The target is a bacterial pyridoxamine 5'-phosphate oxidase N-terminal domain-containing protein.

Target sequence: MMNEQVKKILENNLWEAATVCSKGFPNVVPVGFKAVLDDGRLAIGDVFLKQTLENIEANHRIAISAFDPKTTEGYQIKGRADYVTDGPVVEKFKALAEELFHGACTTKGAVIITPEKIVVTTPGPDNKKILPLE

Starting antibody Fv, numbered sequentially along each chain: VH: QVQLKQSDAELVKPGASVKISCKASGYTVNDIFIHWVKQKPEQGLDWIGYILNDFNMLKYNEKFKDKVTLTADKSSSTASMHLNSLTSEDSAVYFCKRFRDGQDYWGQGTTLTVSS VL: DILMTQSHKFMSTSVGDRVSITCKASQDVSNAFAWYQQKPGRSPKVLIYSASTRATGVPDRFTGSGSGTDFTLTISNVQSEDLTDYFCQQFVHRQPTFGVGTKLELK

Predicted structure:
């Protein structure tokens, strides 16, 4: 399980989502439709994803970067990404889109991220430390 | 069907803190998704922020981020707004609201008066 | 921040007339746009969302049009209960913002 400080940074800050295509070319996009799930997985609502989804479908790899711009505290979460088009997470993102956009756009699905590695990116003595997932 | 009932009007001194509550009823899903809006007399509306308890998502208008704390208690279906360090500029009517199924729902408003 | 400008703070009309209230966004908001009505002492009520979709229970005399930056609320056959305040709102990726309102008064 993700420790509470990592969860706090992820919940309170924008994420940059990095993926790679089959030829190894990176893609990085900012993501605001995002959540930390109760079981420690991460989720991204699909409103405008294109290249990110193509990359995930090809290799299931993703990295998430988030940091607090005031304190510079930050983490990188690397893991497996799977795309789903139904279920309770997708329905929650659809509800969020309805509340925010009043039907102007909606969520087609969600990227579910299973963390495999959490790296401290905070400048200082803990930089590059790998955090336990338990 | 959906009803949002807000706490009563408050008269408070400058420097104090206050909590305004918004209780949701009339629907079968216990998710709390509430926007908060400020309206001063003869003025427009200012969006304060929202809370979605189920995803632990919060969003604040930067104008209010140091003034306001939003919380939600799913067991009581209640969203709350805490305002700190009150000044006369905080005197206003505060509304909670949500939008669902092509219709919005607003609380009745809570009048906050900050007076010495 | 996206500024929502309602060019007329007050507009005069008569019962039975057709009136159009305008709102301009400082940036393209596509159709992430709503119109609200507020009667004195009451909470606001959405009339139109997604720029042109009437909310549940809103009479057919209310019509929303426009997209991008220029939006119009048209009230045909104005009724006495329509002589109140109207606000526009955008809700694109940035924080939602409202216009300052237009008060519709009896001519």
């Amino acid at each position: 399980m993700m420790n509470e400080q990592v969860k706090k940074i992820l919940e309170n800050n924008l994420w940059e989502a990095a993926t790679v295509c089959s030829k190894g070319f990176p893609n990085v996009v900012p993501v605001g439709f995002k959540a930390v799930l109760d079981d420690g997985r991460l989720a991204i609502g699909d409103v405008f994803l294109k290249q990110t989804l193509e990359n995930i479908e090809a290799n299931h790899r993703i990295a998430i970067s988030a940091f607090d711009p005031k304190t510079t505290e930050g983490y990188q979460i690397k893991g497996r990404a799977d795309y789903v088009t139904d279920g309770p997470v997708v329905e929650k993102f659809k509800a969020l889109a309805e509340e925010l956009f009043h039907g102007a756009c909606t969520t087609k699905g969600a990227v579910i991220i299973t963390p495999e590695k959490i790296v401290v990116t905070t400048p200082g003595p803990d930089n590059k430390k790998i955090l336990p997932l338990e | 069907q959906v009803q949002l009932k807000q706490s009563d009007a408050e008269l408070v001194k400058p420097g104090a803190s206050v909590k305004i509550s918004c209780k949701a009823s009339g629907y079968t899903v216990n998710d709390i998704f509430i926007h908060w809006v400020k309206q001063k007399p003869e003025q427009g509306l200012d969006w304060i922020g929202y809370i979605l308890n189920d995803f632990n998502m919060l969003k604040y208008n930067e104008k209010f981020k140091d003034k306001v704390t939003l919380t939600a208690d799913k067991s009581s279906s209640t969203a709350s707004m805490h305002l700190n360090s009150l000044t006369s500029e905080d005197s206003a009517v505060y509304f909670c609201k949500r939008f669902r199924d092509g219709q919005d729902y607003w609380g009745q408003g809570t009048t906050l008066t900050v007076s010495s | 921040d996206i500024l929502m400008t309602q060019s007329h703070k007050f507009m005069s009309t008569s019962v039975g007339d057709r009136v159009s209230i305008t709102c301009k966004a400082s940036q393209d908001v596509s159709n992430a746009f709503a119109w609200y009505q507020q009667k004195p002492g009451r909470s606001p009520k959405v009339l139109i969302y997604s720029a042109s979709t009437r909310a549940t229970g809103v009479p057919d005399r209310f019509t929303g049009s426009g997209s991008g930056t220029d939006f119009t609320l048209t009230i045909s056959n104005v009724q006495s209960e329509d002589l109140t305040d109207y606000f526009c709102q955008q809700f694109v990726h940035r924080q939602p913002t409202f216009g300052v309102g237009t008060k519709l008064e009896l001519k």

The structures and binding effects below may be plausible, but all are computed, not measured.

The first design combines heavy F99Y with light F91P, and the prediction is essentially unchanged. Originally, heavy F99 lies against target E98 and H102, while light F91 touches target F101 and H102. The variant's placement is too uncertain to show what the new side chains do. The starting antibody remains the parent.

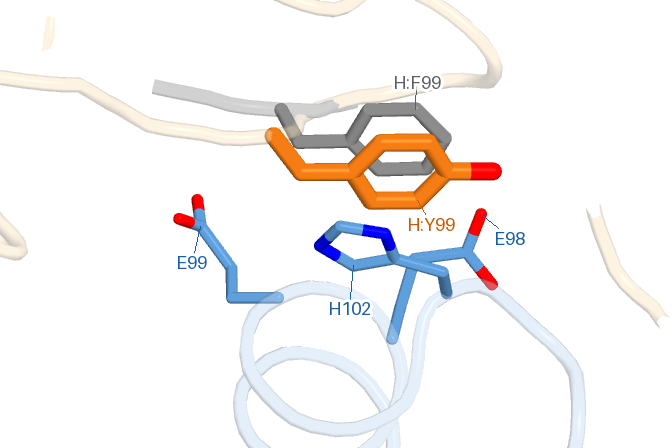
Heavy F99Y beside target E98, E99 and H102, with the old side chain gray, the new one orange and the target blue. Dashes in these pictures mark polar contacts in a single prediction; the discussion ignores those that don't recur across predictions.

Heavy F33V with light F91Y comes out level with the parent. Valine still reaches L96 and E99 on the target helix, suggesting that a large ring is optional here. Light Y91 keeps target H102 but loses F101, and light S50 loses its hydrogen bond to the H102 backbone. Neither replacement is kept.

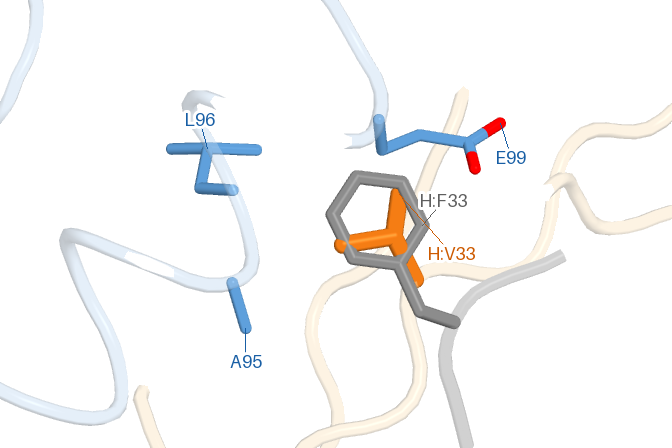
Heavy F33V with target A95, L96 and E99.

Pairing heavy F33N with light A32W makes no real difference to the prediction. A ring against target L96 and E99 becomes a small amide, and an alanine grazing target A104 becomes bulky. No reliable binding geometry emerges to explain the tie, and the parent stays.

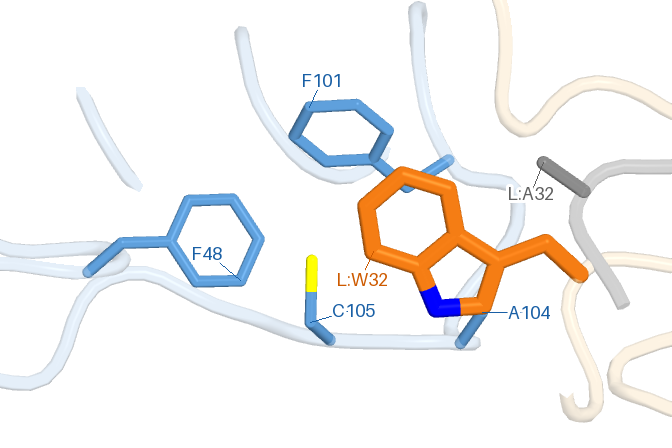
Light A32W near target F48, F101, A104 and C105.

With heavy L52Y and light S50L, the modelled interface improves. Heavy L52 had no stable contact, whereas tyrosine rests on target L96 and hydrogen-bonds to the K92 backbone. Light L50 trades serine's hydrogen bond for packing along target H102, G103 and A104. Heavy D31 and D54 lose their salt bridges to target K92, so the added packing and tyrosine bond seem to outweigh those charge pairs. This becomes the parent.

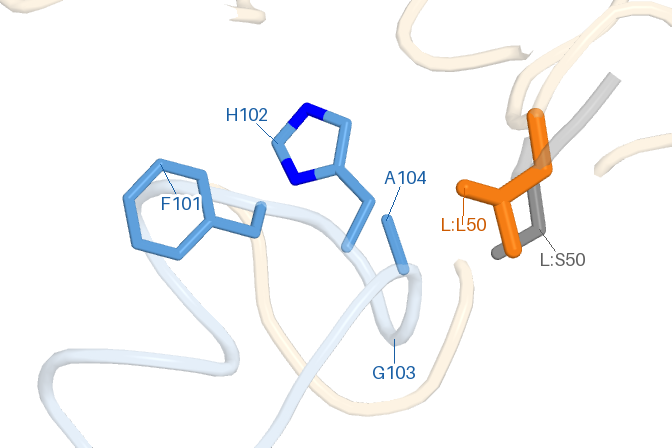
Light S50L with target F101, H102, G103 and A104.

Heavy Y52N plus light L50E falls far behind in the prediction. No dependable arrangement is found, so the explanation is inferred: asparagine probably cannot match tyrosine's reach to target K92, and glutamate puts a charge where leucine covered the target's H102–A104 loop. The parent is retained.

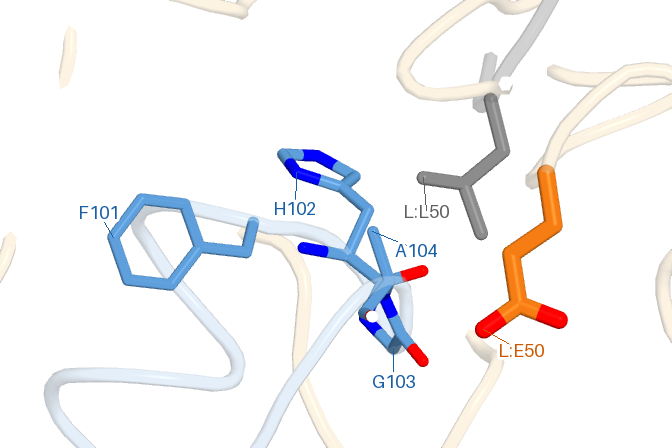
Light L50E with target F101, H102, G103 and A104.

The modelled interface deteriorates with heavy H35R and light F91E. Arginine, like histidine, only brushes target E99 and L100. Light E91 hydrogen-bonds to target H102 but gives up the ring's contact with F101. New polar contacts also appear elsewhere, yet they may not repay the lost packing and the cost of shielding charges from water. Both replacements are dropped.

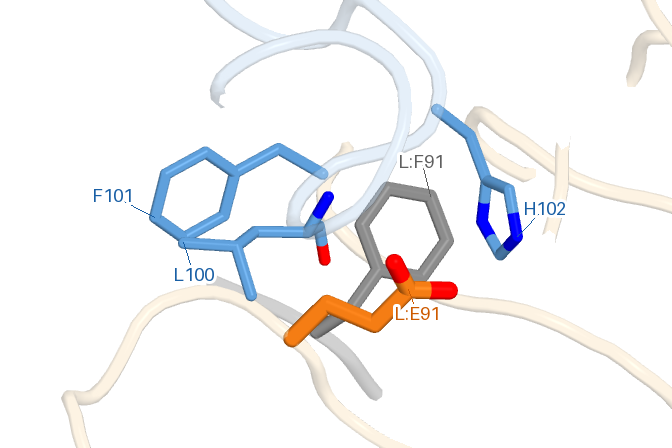
Light F91E with target L100, F101 and H102.

Heavy H35Y together with heavy F99M also comes out behind in the prediction. Tyrosine packs against target L100, and methionine preserves both the H102 contact and the backbone hydrogen bond to target E99. The cost may lie nearby, since heavy Y52 and D101 lose their hydrogen bonds to target K92 and E98, respectively. The parent stands.

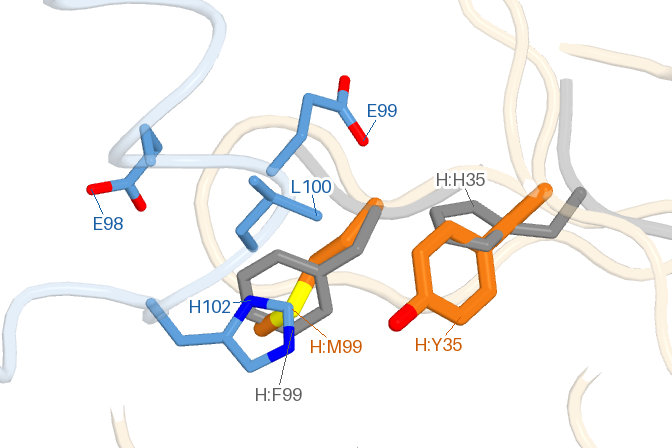
Heavy F99M and H35Y with target E98, E99, L100 and H102.

For heavy F55V and heavy F99N, the modelled interface deteriorates sharply. In the parent, heavy F55 sits against target A35, K92 and F93, and heavy F99 against target H102. Removing both rings plausibly strips away much of the packing, although the variant cannot be placed well enough to check. It is discarded.

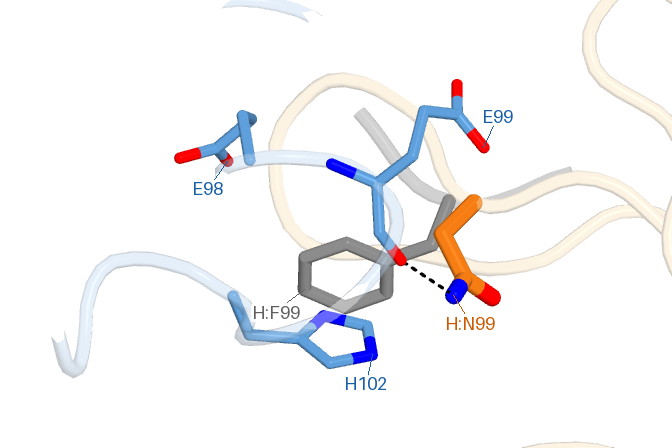
Heavy F99N with target E98, E99 and H102.

Heavy F33W with light N31S lands far behind in the prediction and is not kept. Heavy F33 fits against target L96, E99 and L100, while light N31 only skims target A104. Tryptophan may be too large for that space, but the modelled geometry is unreliable and the serine could contribute.

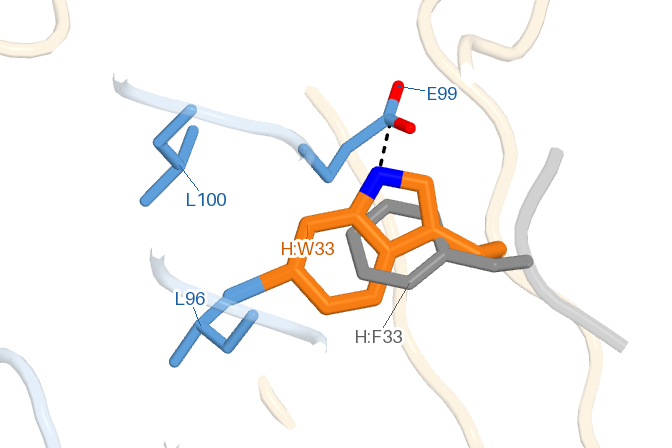
Heavy F33W with target L96, E99 and L100.

Light Y49T and light V92A come out ahead in the prediction. Framework Y49 simply leaned on target H102, whereas threonine's short hydroxyl side chain hydrogen-bonds to it. Alanine gives up valine's faint touch on target F101. Elsewhere, heavy H35 gains a hydrogen bond to target E99, and heavy F99 packs against target E98. The histidine bond is a plausible reason, though not tested alone. Both replacements carry forward.

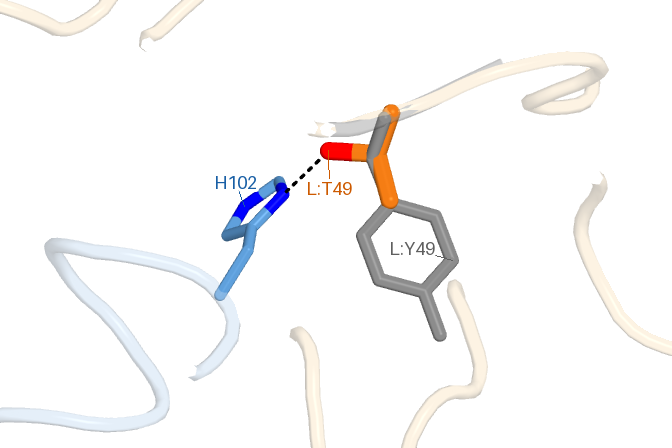
Light Y49T with target H102.

On that parent, heavy Y50F plus heavy L58R improves the modelled interface. Tyrosine touched target L100, and phenylalanine reaches both L96 and L100, so shedding the hydroxyl may suit this leucine patch. Neither residue at heavy 58 makes a lasting contact. Heavy N56 gains a hydrogen bond to target E11, and heavy R100 forms a salt bridge with target E99 while heavy H35 loses its bond there. The pair is adopted.

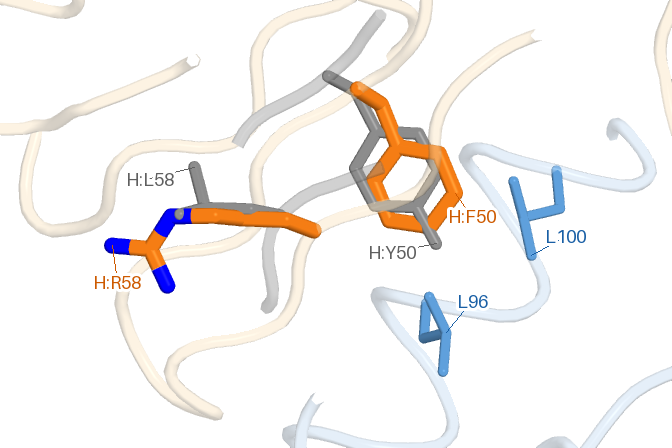
Heavy Y50F and L58R with target L96 and L100.

Heavy F99A with light T49I comes out behind in the prediction. Alanine retains the backbone bond to target E99, which needs no side chain, but loses the packing on E98 and H102. Isoleucine cannot make threonine's hydrogen bond and no longer holds target H102. That histidine's loss of partners probably matters, as may the missing salt bridge from heavy R100. The parent stays.

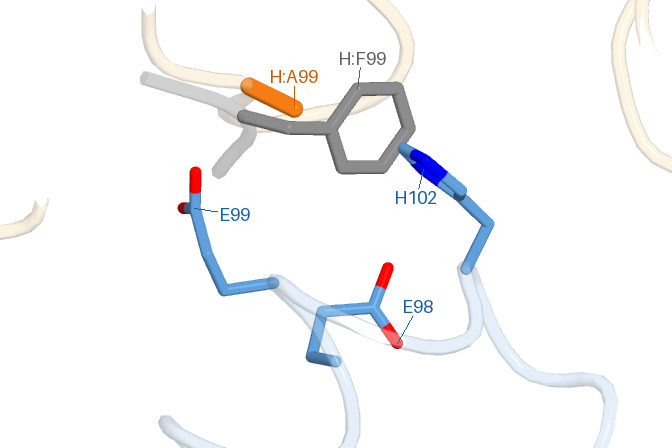
Heavy F99A with target E98, E99 and H102.

When heavy F99L and light F91L are combined, the modelled interface deteriorates. Heavy L99 still covers target E98 and H102, but light L91 misses target F101. Heavy R100 and D101 also lose their polar links to target E99 and E98. Leucine is hydrophobic too, so the flat shape of one or both rings may be what counts. Neither replacement is retained.

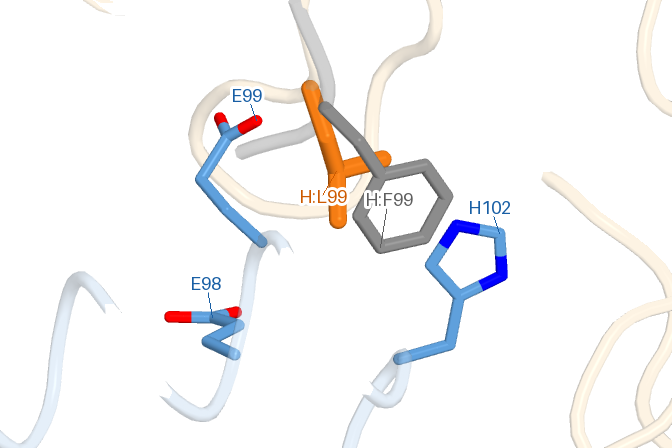
Heavy F99L with target E98, E99 and H102.

Heavy F50G and heavy Y52N leave the design behind its parent in the prediction. Glycine abandons target L96 and L100. Asparagine still touches L96 but loses both the packing and the backbone bond at target K92. Less coverage of the helix is the likely cause, and the parent is unchanged.

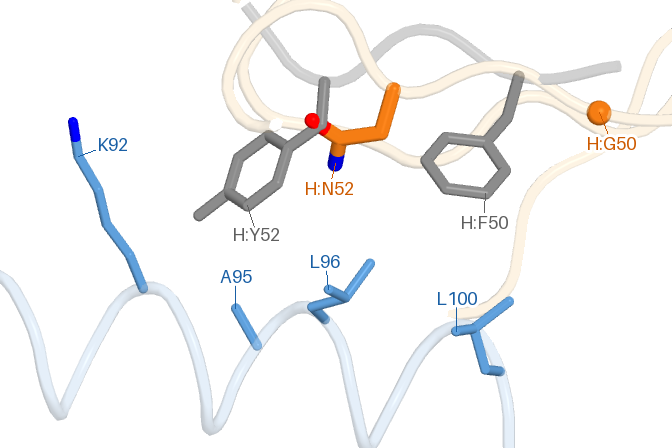
Heavy Y52N and F50G with target K92, A95, L96 and L100.

With heavy Y52M and heavy N56D, the modelled interface deteriorates. Methionine preserves packing on target K92 and L96 but has no hydroxyl for the backbone bond. Aspartate gains a salt bridge to target K7, yet replaces asparagine's hydrogen bond to target E11 with likely charge repulsion. Either could explain the decline, and both are dropped.

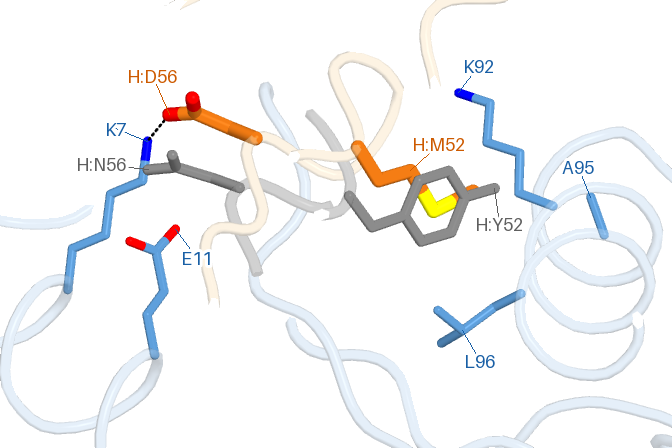
Heavy Y52M and N56D with target K7, E11, K92, A95 and L96.

The best design carries heavy Y50F, L52Y and L58R with light Y49T, S50L and V92A. It comes out far ahead of the start in the prediction, with moderate confidence in its interface.

Final sequence: VH: QVQLKQSDAELVKPGASVKISCKASGYTVNDIFIHWVKQKPEQGLDWIGFIYNDFNMRKYNEKFKDKVTLTADKSSSTASMHLNSLTSEDSAVYFCKRFRDGQDYWGQGTTLTVSS VL: DILMTQSHKFMSTSVGDRVSITCKASQDVSNAFAWYQQKPGRSPKVLITLASTRATGVPDRFTGSGSGTDFTLTISNVQSEDLTDYFCQQFAHRQPTFGVGTKLELK

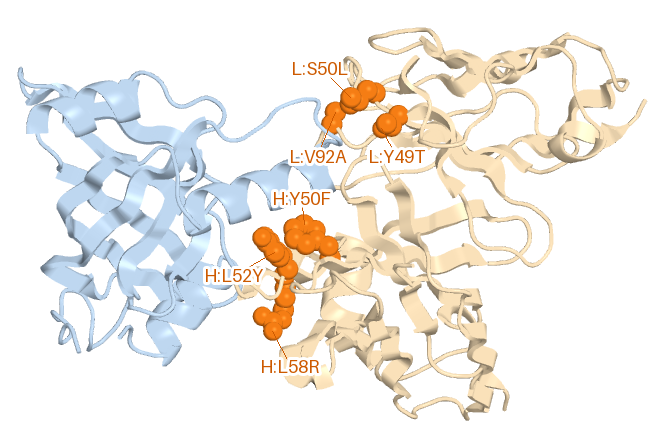
The final complex, with the target pale blue, the binder pale orange and side chains that differ from the start as orange spheres.

Because replacements came in pairs, individual preferences are inferences. The predictions favor hydrophobic coverage of the target helix from K92 to L100, using phenylalanine at heavy 50 and 55 and a tyrosine at heavy 52 that also bonds to the K92 backbone. Heavy 33 accommodates phenylalanine and tolerated smaller residues in the starting antibody.

Around target H102, they favor rings at heavy 99 and light 91, leucine at light 50 and a small hydrogen-bonding side chain at light 49. Arginines at heavy 98 and 100 complement target E99, and neutral asparagine at heavy 56 suits target E11.

The predictions argue against shrinking the rings at heavy 50, 52, 55 and 99, enlarging heavy 33 or 35, and putting acids at light 50, light 91 or heavy 56. An extra salt bridge appears to be a poor trade when it costs close packing or a well-placed hydrogen bond.